Design review: a 68-residue minibinder for the membrane protein PorP/SprF

The target is the type IX secretion system membrane protein PorP/SprF from Bacteroidota; the sequence used may be one domain of it. Residue numbers run sequentially along each chain.

Target sequence: MKNYKFSLIVLILGFGIFQAKAVQAQQDFLTSQYNFNAEVLNPAYAGAHNYVQTSVMYRNQWSVEGAPTTQVLCADGLLKKLPIGVGLLITTDRIGITNERTIATDMSYHLRTRFGKMSFGLRGGYVSYSANIDELVYWDEGDPLYQQGNVKEGFLTLGFGAFFLASDGRWFGGVSIPNYYAKDNVLRSSPDVRFYKRHVYAYGGGIVKTGWGIELKPSVLIRATGGAPISTDINLHALLMEKGLGGTQVWLGLGYRTKSVTVASLEISLPHHLRLGYAYDFMGSGLQDALGSTHEIQLGFNFGGETSLIQNPRYF

The site is a patch of neighbouring strands, rich in aromatic and greasy side chains: Tyr109, Leu111, Phe120, Leu122, Phe160, Val175, Ile177, Tyr180 and Val200. Three arginines add positive charge: Arg112 on a strand, Arg114 and Arg198 in loops.

Starting binder sequence: MEEYLRWIYDLLVPDDASPEERRTAAFLIGLLTVLFFKALNDDDPSEEGKEAFREVVEAAIRLIRSVQ

Computed backbone of the complex, before any changes:
């Protein structure tokens, strides 16, 4: 009887995640190093640290012409006198002839709870989508696609999320729908095409200290995109160097994404608030290694707060 | 549904929370519950779905009012 409340909360969250309908999987915005700055996943993450956090990321696949490239700029911070976090997210995602640009702002409220800090976040954004049909190489002027010309659309988006950090700093969790609502813009030339994609994220993890002075950060991301199978990432990051090289931290990460993608990552945190990140995606399949590889580079810089080597490495 | 929202509120909000903190927590818990429910069940056209959403909204409103 009394246990139904806890079980129902878990079931409601799990049930909601599993209600996504199966549809063809699209490329999405998700990077390999979202642990580097979780604002990408969740507007409630904005202001999670007591310092201003900035980062830029570049992701590129090298194996095919027109391969996807993604650029991300993130910034977030907590206001000094209010429990309000604010954040900025700017992205460019180019795939083939299509180009999608996003600018979004995050606002979060940070609430004290009995067990830690919980934040609630909202994201407002604008997406500019374009497809340069004129860049297609075809010689038939009667081709309907060629005669349609270039496509350019813009729409507003709204998103939200919740994020929790335990008071002892040993675990965290969050759920979000960062692009929940988009004004439905139907293309006049292709009224069947919709550019609206809803992503539901559930992300959580913790810190395990080993007896050998090595810290491990296991984490899991569950992603549901309308019409696609649920994707799960299982990650483990290990702190390999804490006090070497003048206070430099070195993290090595290994992750598995359910579509047979293995991610290897390296993060270097320097004592002057600078962070560097690199990730490499290994595609599953015997011959796929020669056909596709993905490289992801991140550069982060933090302002304010204390610059402890071990300060808050427990969450993302 | 109201029972579950009240339970979440009681679980999270510390005993020494100020009146403003209590009102803000109730509002945020209510708002996010409605938003997540709407987002995850948006395509359910059934009368059962519409009634379930109404019940969630009403429960959220009752929670919010109970701490005003």

The starting binder is helical. Its second helix lays Leu28, Leu32, Leu35 and Phe36 over the greasy patch, while Asp15, Asp16, Glu21 and Asp42 pair with the arginines. The end of helix 1 and the loop after it add backbone hydrogen bonds to target Arg114. Poses and outcomes alike are computed: a structure prediction model's score for the interface, not a laboratory test, settles each verdict, and real binding is unknown.

1. Trial 1 combines three replacements: Glu3 to Phe, Asp15 to Lys and Ala25 to Pro. In the starting binder, Glu3 (helix 1) has no steady target contact, Asp15 (loop) forms a salt bridge with target Arg114, and Ala25 (helix 2) sits against target Leu111. The trio is predicted to be very harmful, and the starting design remains the running best. The model no longer places the binder with confidence, so no new contacts can be read. Proline fits poorly inside a helix, which may be part of the reason, but the three changes are not separated.

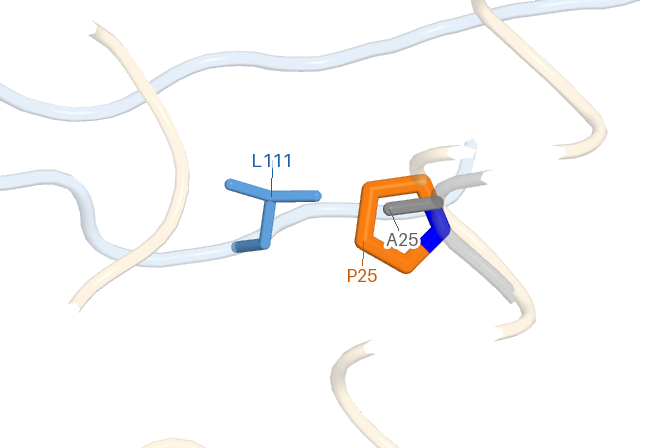
Ala25 to Pro beside target Leu111, with the old side chain in gray, the new one in orange and the target residue in blue. Only one of the repeated predictions is pictured each time, with dashes for its possible hydrogen bonds; the description keeps to bonds found in a majority of the models.

2. Trial 2 tests Pro14 to Phe, Leu28 to Tyr and Phe36 to Trp. Pro14 (loop) rests on target Thr113; Leu28 (helix 2) covers Tyr109 and Phe120; Phe36 (helix 2) fills a space between Phe160, Val175 and Ile177. This version scores far below the running best, which stands. Its placement on the target becomes uncertain. All three new side chains are larger than the old ones, so crowding is a plausible cause, though the trial cannot say where.

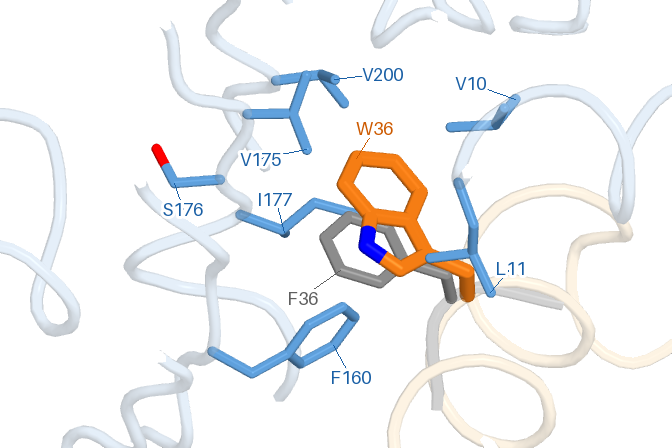
Phe36 to Trp among target residues Phe160, Val175, Ser176, Ile177 and Val200.

3. Trial 3 pairs Tyr4 to Leu with Ala39 to Glu. Tyr4 (helix 1) only grazes target Leu8. Ala39, late in helix 2, sits against target Tyr180, and its backbone hydrogen-bonds to Arg198. The pair is expected to be a much weaker binder, and the running best does not change. No dependable pose remains to compare. Glutamate is both larger than alanine and charged, which probably suits this close, partly aromatic contact badly; the share owed to Leu4 is unknown.

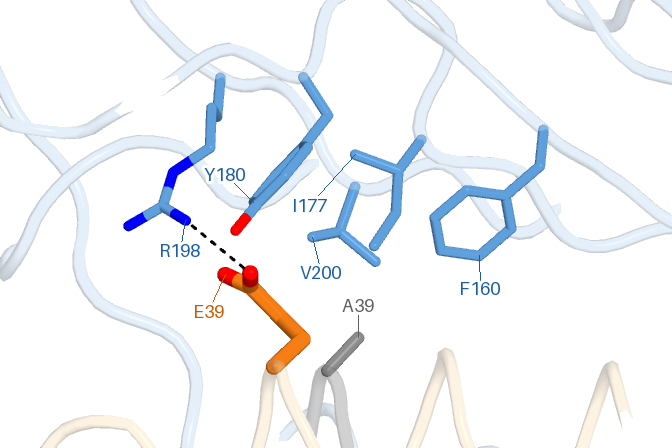
Ala39 to Glu near target residues Phe160, Ile177, Tyr180, Arg198 and Val200.

4. Trial 4 brings in Ala17 to Arg and Leu35 to Lys. Ala17 (loop) lies at the edge of target Arg112, and Leu35 (helix 2) presses on target Phe160. In silico, the double replacement underperforms the running best by a wide margin and is dropped. The predicted interface loses its definition. Both replacements add positive charge, one near an arginine and one against a greasy ring, and that mismatch may explain the large predicted loss.

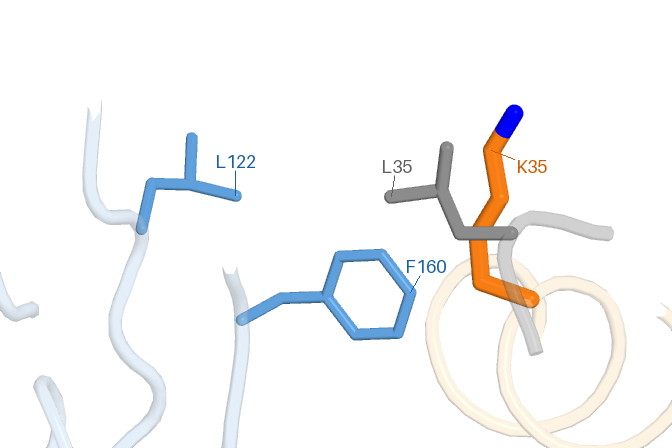
Leu35 to Lys facing target residues Leu122 and Phe160.

5. Trial 5 makes three replacements: Glu3 to Arg, Asp16 to Asn and Ala17 to Val. Glu3 again has no steady partner, Asp16 (loop) holds a salt bridge with target Arg112, and Ala17 makes only slight contact with the same arginine. A large predicted loss follows, leaving the running best in place. The binder's position can no longer be trusted. Asparagine is close to aspartate in size but carries no charge, so a lost charge pair with Arg112 is a reasonable suspect, not an isolated one.

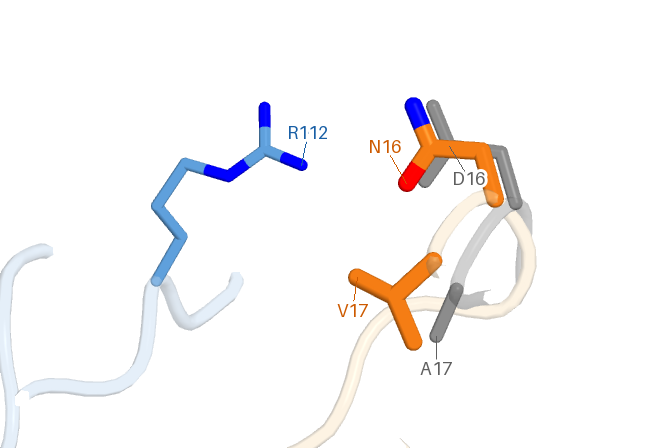
Asp16 to Asn and Ala17 to Val beside target Arg112.

6. Trial 6 joins Glu3 to Ser, Leu12 to Gly and Leu35 to Ile. Leu12, near the end of helix 1, packs against target Met118 and shares a backbone-to-backbone hydrogen bond with Arg114; Leu35 touches Phe160; Glu3 touches nothing steadily. The set is predicted to be strongly harmful, and the running best holds. Again the model offers no firm pose. Glycine removes the whole greasy side chain at position 12, the most drastic of these changes, though Ser3 and Ile35 cannot be cleared.

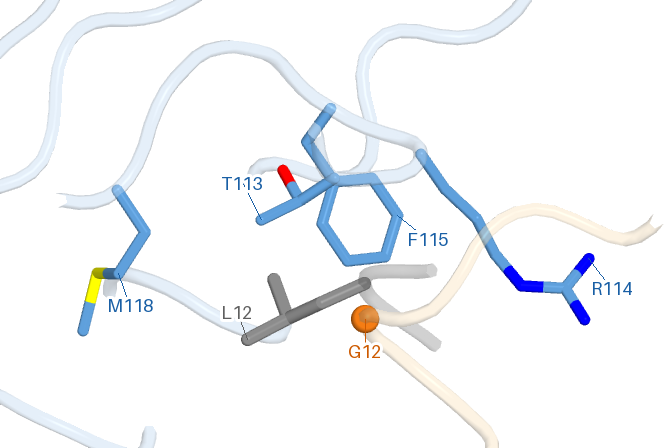
Leu12 to Gly near target residues Thr113, Arg114, Phe115 and Met118.

7. Trial 7 returns to position 12 with a larger side chain: Leu12 to Phe, alongside Tyr4 to Val and Val13 to Thr. Leu12 packs on Met118, Tyr4 grazes Leu8, and Val13 (loop) gives a backbone hydrogen bond to Arg114. The design scores below the running best, which is kept. Yet the pose survives: Phe12 reaches Thr113, Phe115, Met118 and Phe164, both backbone bonds to Arg114 persist, and binder Leu40 now touches Val200. Val4 has no steady contact. The added packing does not explain the loss.

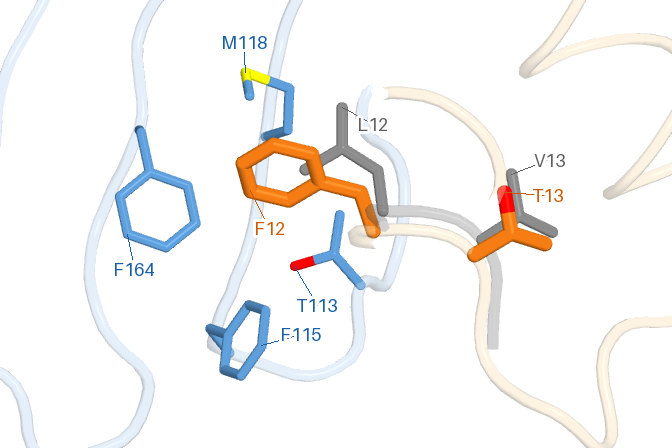
Leu12 to Phe and Val13 to Thr near target residues Thr113, Phe115, Met118 and Phe164.

8. Trial 8 changes three residues of helix 2: Glu21 to Arg, Leu35 to Gln and Phe36 to His. Glu21 forms a salt bridge with target Arg112, Leu35 covers Phe160, and Phe36 packs on Phe160, Val175 and Ile177. The trio falls far short of the running best in silico and is set aside. The binder has no reliable placement. The likely reason is mismatched chemistry throughout: a positive charge facing an arginine, and polar groups where the target is greasy.

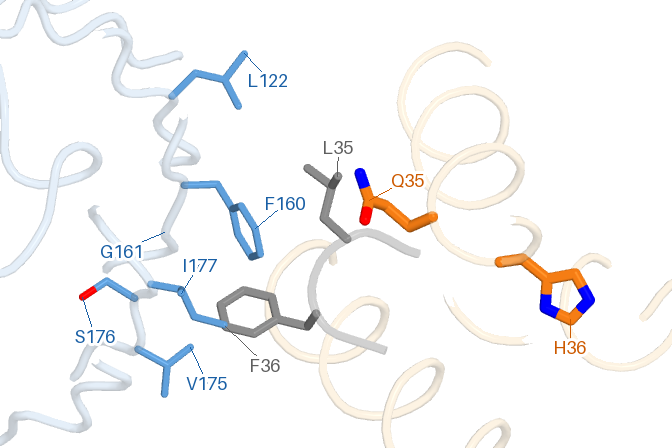
Leu35 to Gln and Phe36 to His, laid onto the earlier pose, near target residues Leu122, Phe160, Val175 and Ile177.

9. Trial 9 pairs Trp7 to Tyr with Glu21 to Asp. Trp7 (helix 1) packs on target Lys5 and Ile9, while Glu21 pairs with Arg112. The result is expected to be a weaker binder, so the running best stays. Tyr7 loses its steady contacts, and Asp21 only skims Tyr109 and Leu111 instead of pairing with Arg112. Leu40 gains Val200. Aspartate keeps the charge but is shorter than glutamate, so reach may be the trouble at position 21; the smaller Tyr7 could matter as well.

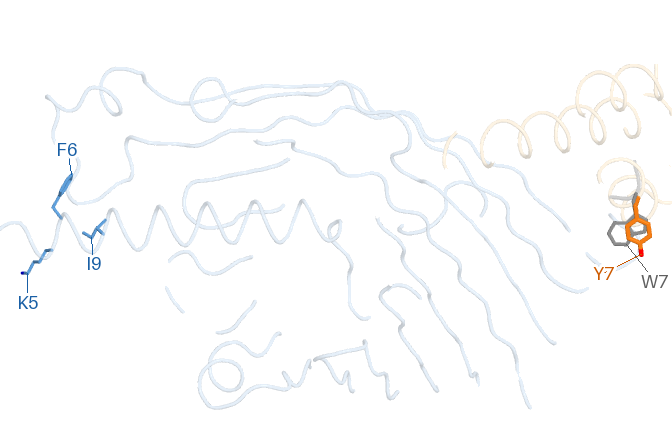
Trp7 to Tyr near target residues Lys5, Phe6 and Ile9.

10. Trial 10 tries Tyr4 to Arg, Leu32 to Met and Glu47 to His. Tyr4 grazes Leu8, Leu32 (helix 2) packs on target Phe120, and Glu47 (helix 3) is away from any steady contact. The trio outperforms the running best in silico and replaces it; all three changes are carried forward. Met32 now touches Phe160 as well as Phe120, whereas Arg4 and His47 have no steady partner. The wider greasy contact at position 32 is the likeliest source of the predicted gain, but the other two are not ruled out.

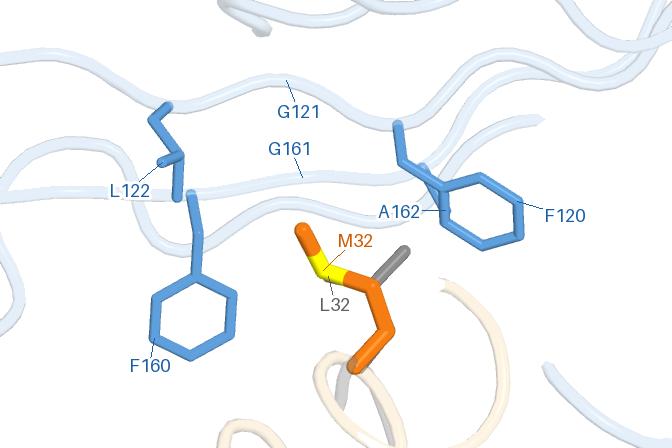
Leu32 to Met near target residues Phe120, Gly121, Leu122, Phe160 and Gly161.

11. Trial 11 builds on that design with Thr24 to Ile and Met32 to Phe. Thr24 (helix 2) touches target Tyr109 and Leu111; Met32 spans Phe120 and Phe160. The pair is predicted to be helpful and becomes the running best, so both are carried forward. Phe32 adds Gly121 and Leu122 to its contacts, and binder Phe36 picks up Gly161. Ile24 keeps Tyr109 but loses Leu111. A large aromatic side chain probably suits the space between two target phenylalanines, though Ile24's part is unresolved.

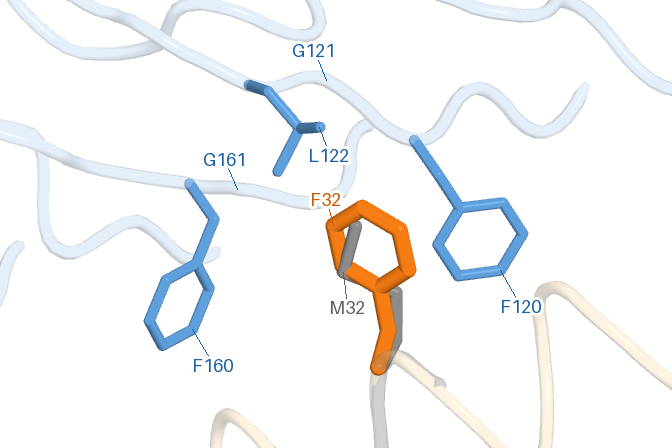
Met32 to Phe among target residues Phe120, Gly121, Leu122, Phe160 and Gly161.

12. Trial 12 replaces two glycines: Gly30 to Ala in helix 2 and Gly49 to Met in helix 3. Neither has a steady target contact. The change brings a predicted loss, and the running best remains. Met49 now packs on target Tyr181, and Leu11 gains Ile9, but Ala39 loses Phe160 and Asp42 loses its salt bridge with Arg198. Losing that charge pair may outweigh the new greasy contact.

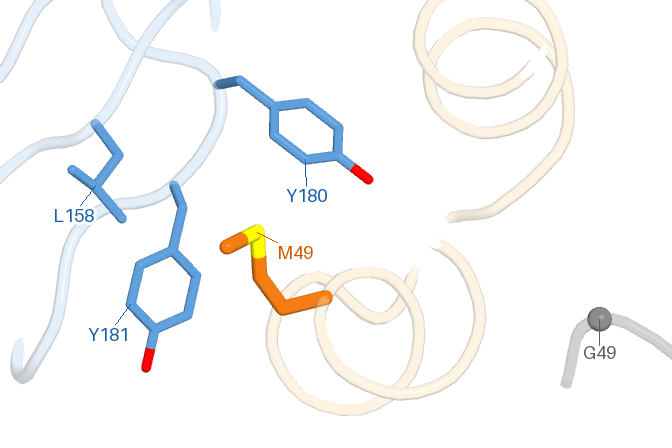
Gly49 to Met near target residues Leu158, Tyr180 and Tyr181, with the old binder laid onto the new pose.

13. Trial 13 repeats Gly30 to Ala and Gly49 to Met, and adds Ile29 to Phe. Ile29 (helix 2) lightly touches target Phe120; the glycines have no steady contact. Together the three are predicted to be harmless, about level with the running best, which is retained. Phe29 still makes only light contact with Phe120, Met49 no longer finds a partner, and Asp42 gains a hydrogen bond to Tyr180. Here Asp42 also keeps its pairing with Arg198, which fits the milder outcome.

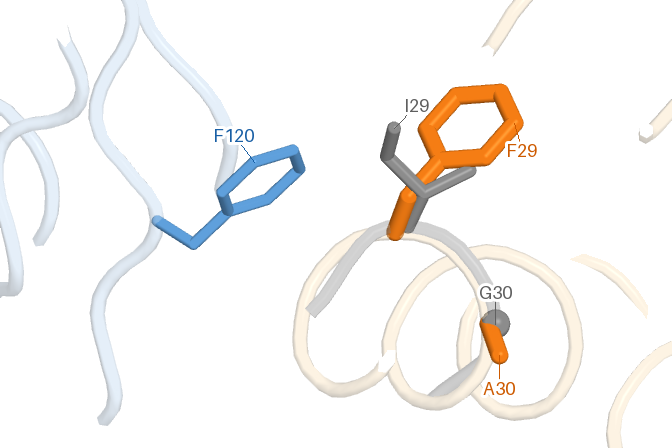
Ile29 to Phe and Gly30 to Ala near target Phe120, with the old binder laid onto the new pose.

14. Trial 14 keeps Ile29 to Phe and Gly49 to Met but adds Lys50 to Glu, leaving Gly30 alone. Lys50 (helix 3), like Gly49, has no steady target contact, and Ile29 just reaches Phe120. The combination scores far below the running best and is not adopted. Phe29 packs on Leu111 and Phe120, while Met49 and Pro45 reach Tyr180. Asp42 trades its salt bridge with Arg198 for a backbone hydrogen bond. The lost charge pair may contribute, but seems a thin explanation for so large a drop.

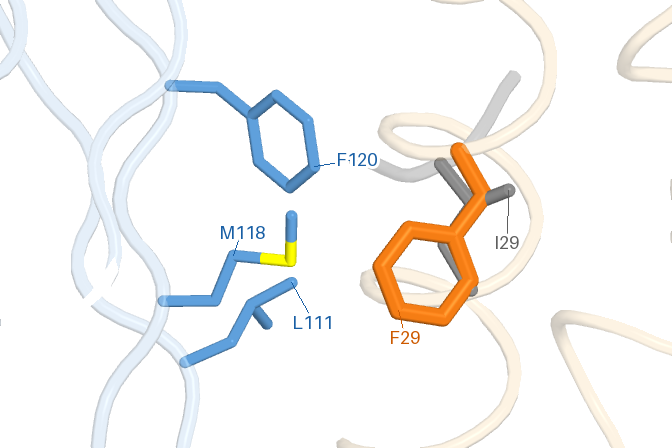
Ile29 to Phe near target residues Leu111, Met118 and Phe120, with the old binder laid onto the new pose.

15. Trial 15 turns to the far part of helix 3, with Ile61 to Leu and Leu63 to Phe. Neither old residue touches the target steadily. The predicted effect is neutral, and the running best is unchanged. The new side chains have no steady contact either, which agrees with the flat result: one greasy residue has replaced another away from the interface.

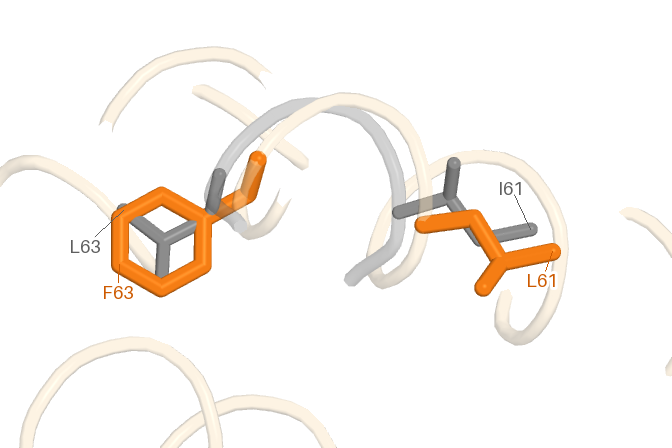
Ile61 to Leu and Leu63 to Phe, with no target residue close enough to be drawn.

16. Trial 16 combines Ile29 to Phe with Leu63 to Phe. Ile29 lightly touches Phe120, and Leu63 lies off the interface. The pair is expected to be a far weaker binder, and the running best stays. Even so, Phe29 packs on Met118 and Phe120, Leu12 gains Phe115, and Asp42 gains a hydrogen bond to Tyr180. Phe63 still touches nothing steadily. These contacts give no reason for the drop, and each replacement has appeared in a harmless combination before.

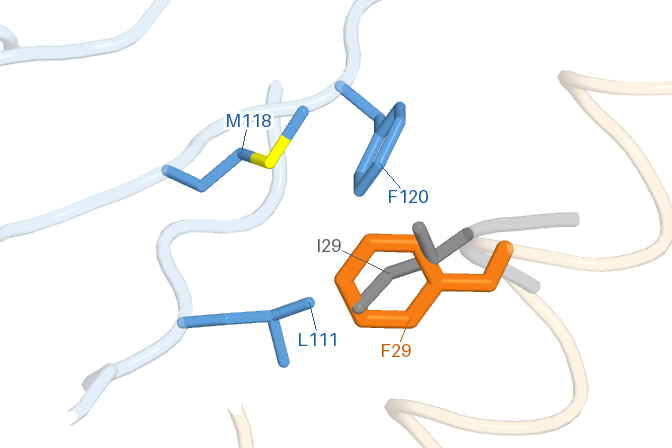
Ile29 to Phe near target residues Leu111, Met118 and Phe120, with the old binder laid onto the new pose.

17. Trial 17 pairs Ile29 to Phe with His47 to Glu, which restores the starting residue at position 47. Ile29 makes its usual light contact with Phe120; His47 has no steady one. The design performs on a par with the running best in silico and does not displace it. Phe29 packs on Met118 and Phe120, Leu12 reaches Phe115, and Phe36 gains Ala162, while Glu47 remains without a partner. The extra packing brings no predicted benefit.

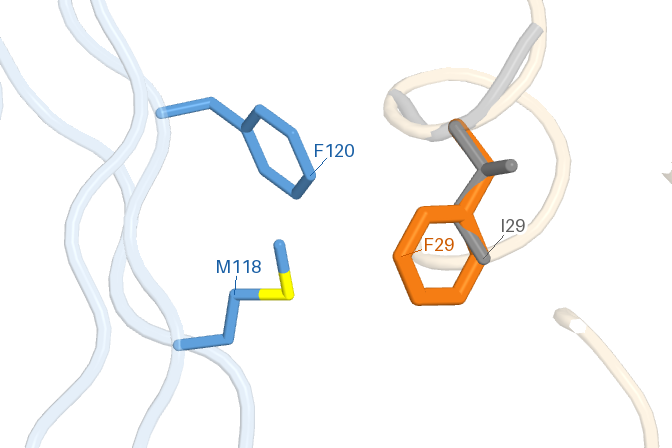
Ile29 to Phe near target residues Met118 and Phe120.

The overall best is the design from trial 11, which differs from the start by Tyr4 to Arg, Thr24 to Ile, Leu32 to Phe and Glu47 to His. It scores far above the starting design, with a confidently predicted interface.

Final binder sequence: MEERLRWIYDLLVPDDASPEERRIAAFLIGLFTVLFFKALNDDDPSHEGKEAFREVVEAAIRLIRSVQ

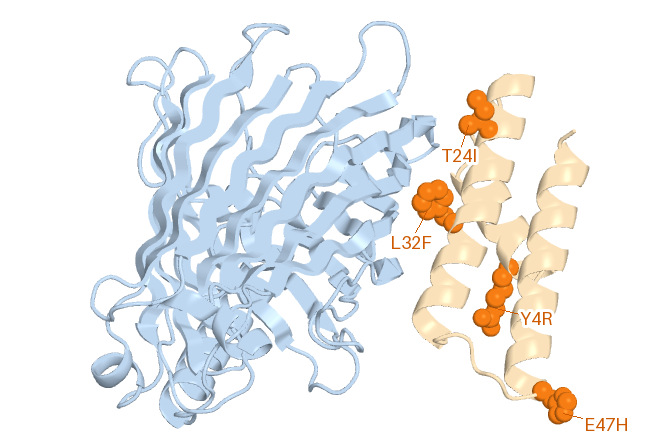
The whole final complex, with the target in pale blue, the binder in pale orange, and the side chains that differ from the start shown as orange spheres.

What this target wants, as far as the predictions go, is a greasy helix bordered by acids. Position 32 gives the clearest signal: from Leu to Met to Phe, contact spreads across Phe120 and Phe160 as the predicted result improves, although other replacements came along each time. Leu28, Leu35 and Phe36 complete that surface. The predictions favor keeping them; Lys, Gln and even Ile at 35, and Trp or His at 36, appear only in combinations that fare far worse.

Ala25 and Ala39 sit close to the target, and the predictions favor small residues that suit a helix there. Leu12 is best left alone, since both Gly and Phe come with losses. At position 24, Ile is acceptable, but its own value is unproven.

The arginines call for acids: Asp15 for Arg114, Asp16 and Glu21 for Arg112, and Asp42 for Arg198. Neutral, reversed or shortened side chains at 15, 16 or 21 all accompany predicted losses, never in isolation. The backbone bonds from Asp10 to Val13 onto Arg114 also merit protection.

Positions without steady contact offer less to gain. Phe29 gives neutral or much poorer results depending on its companions, and added packing there has not helped. Met49 is similarly inconsistent. Position 47 appears tolerant, and 61 and 63 do so only when changed together. The most useful next step is to test the replacements at 4, 24, 32 and 47 one at a time.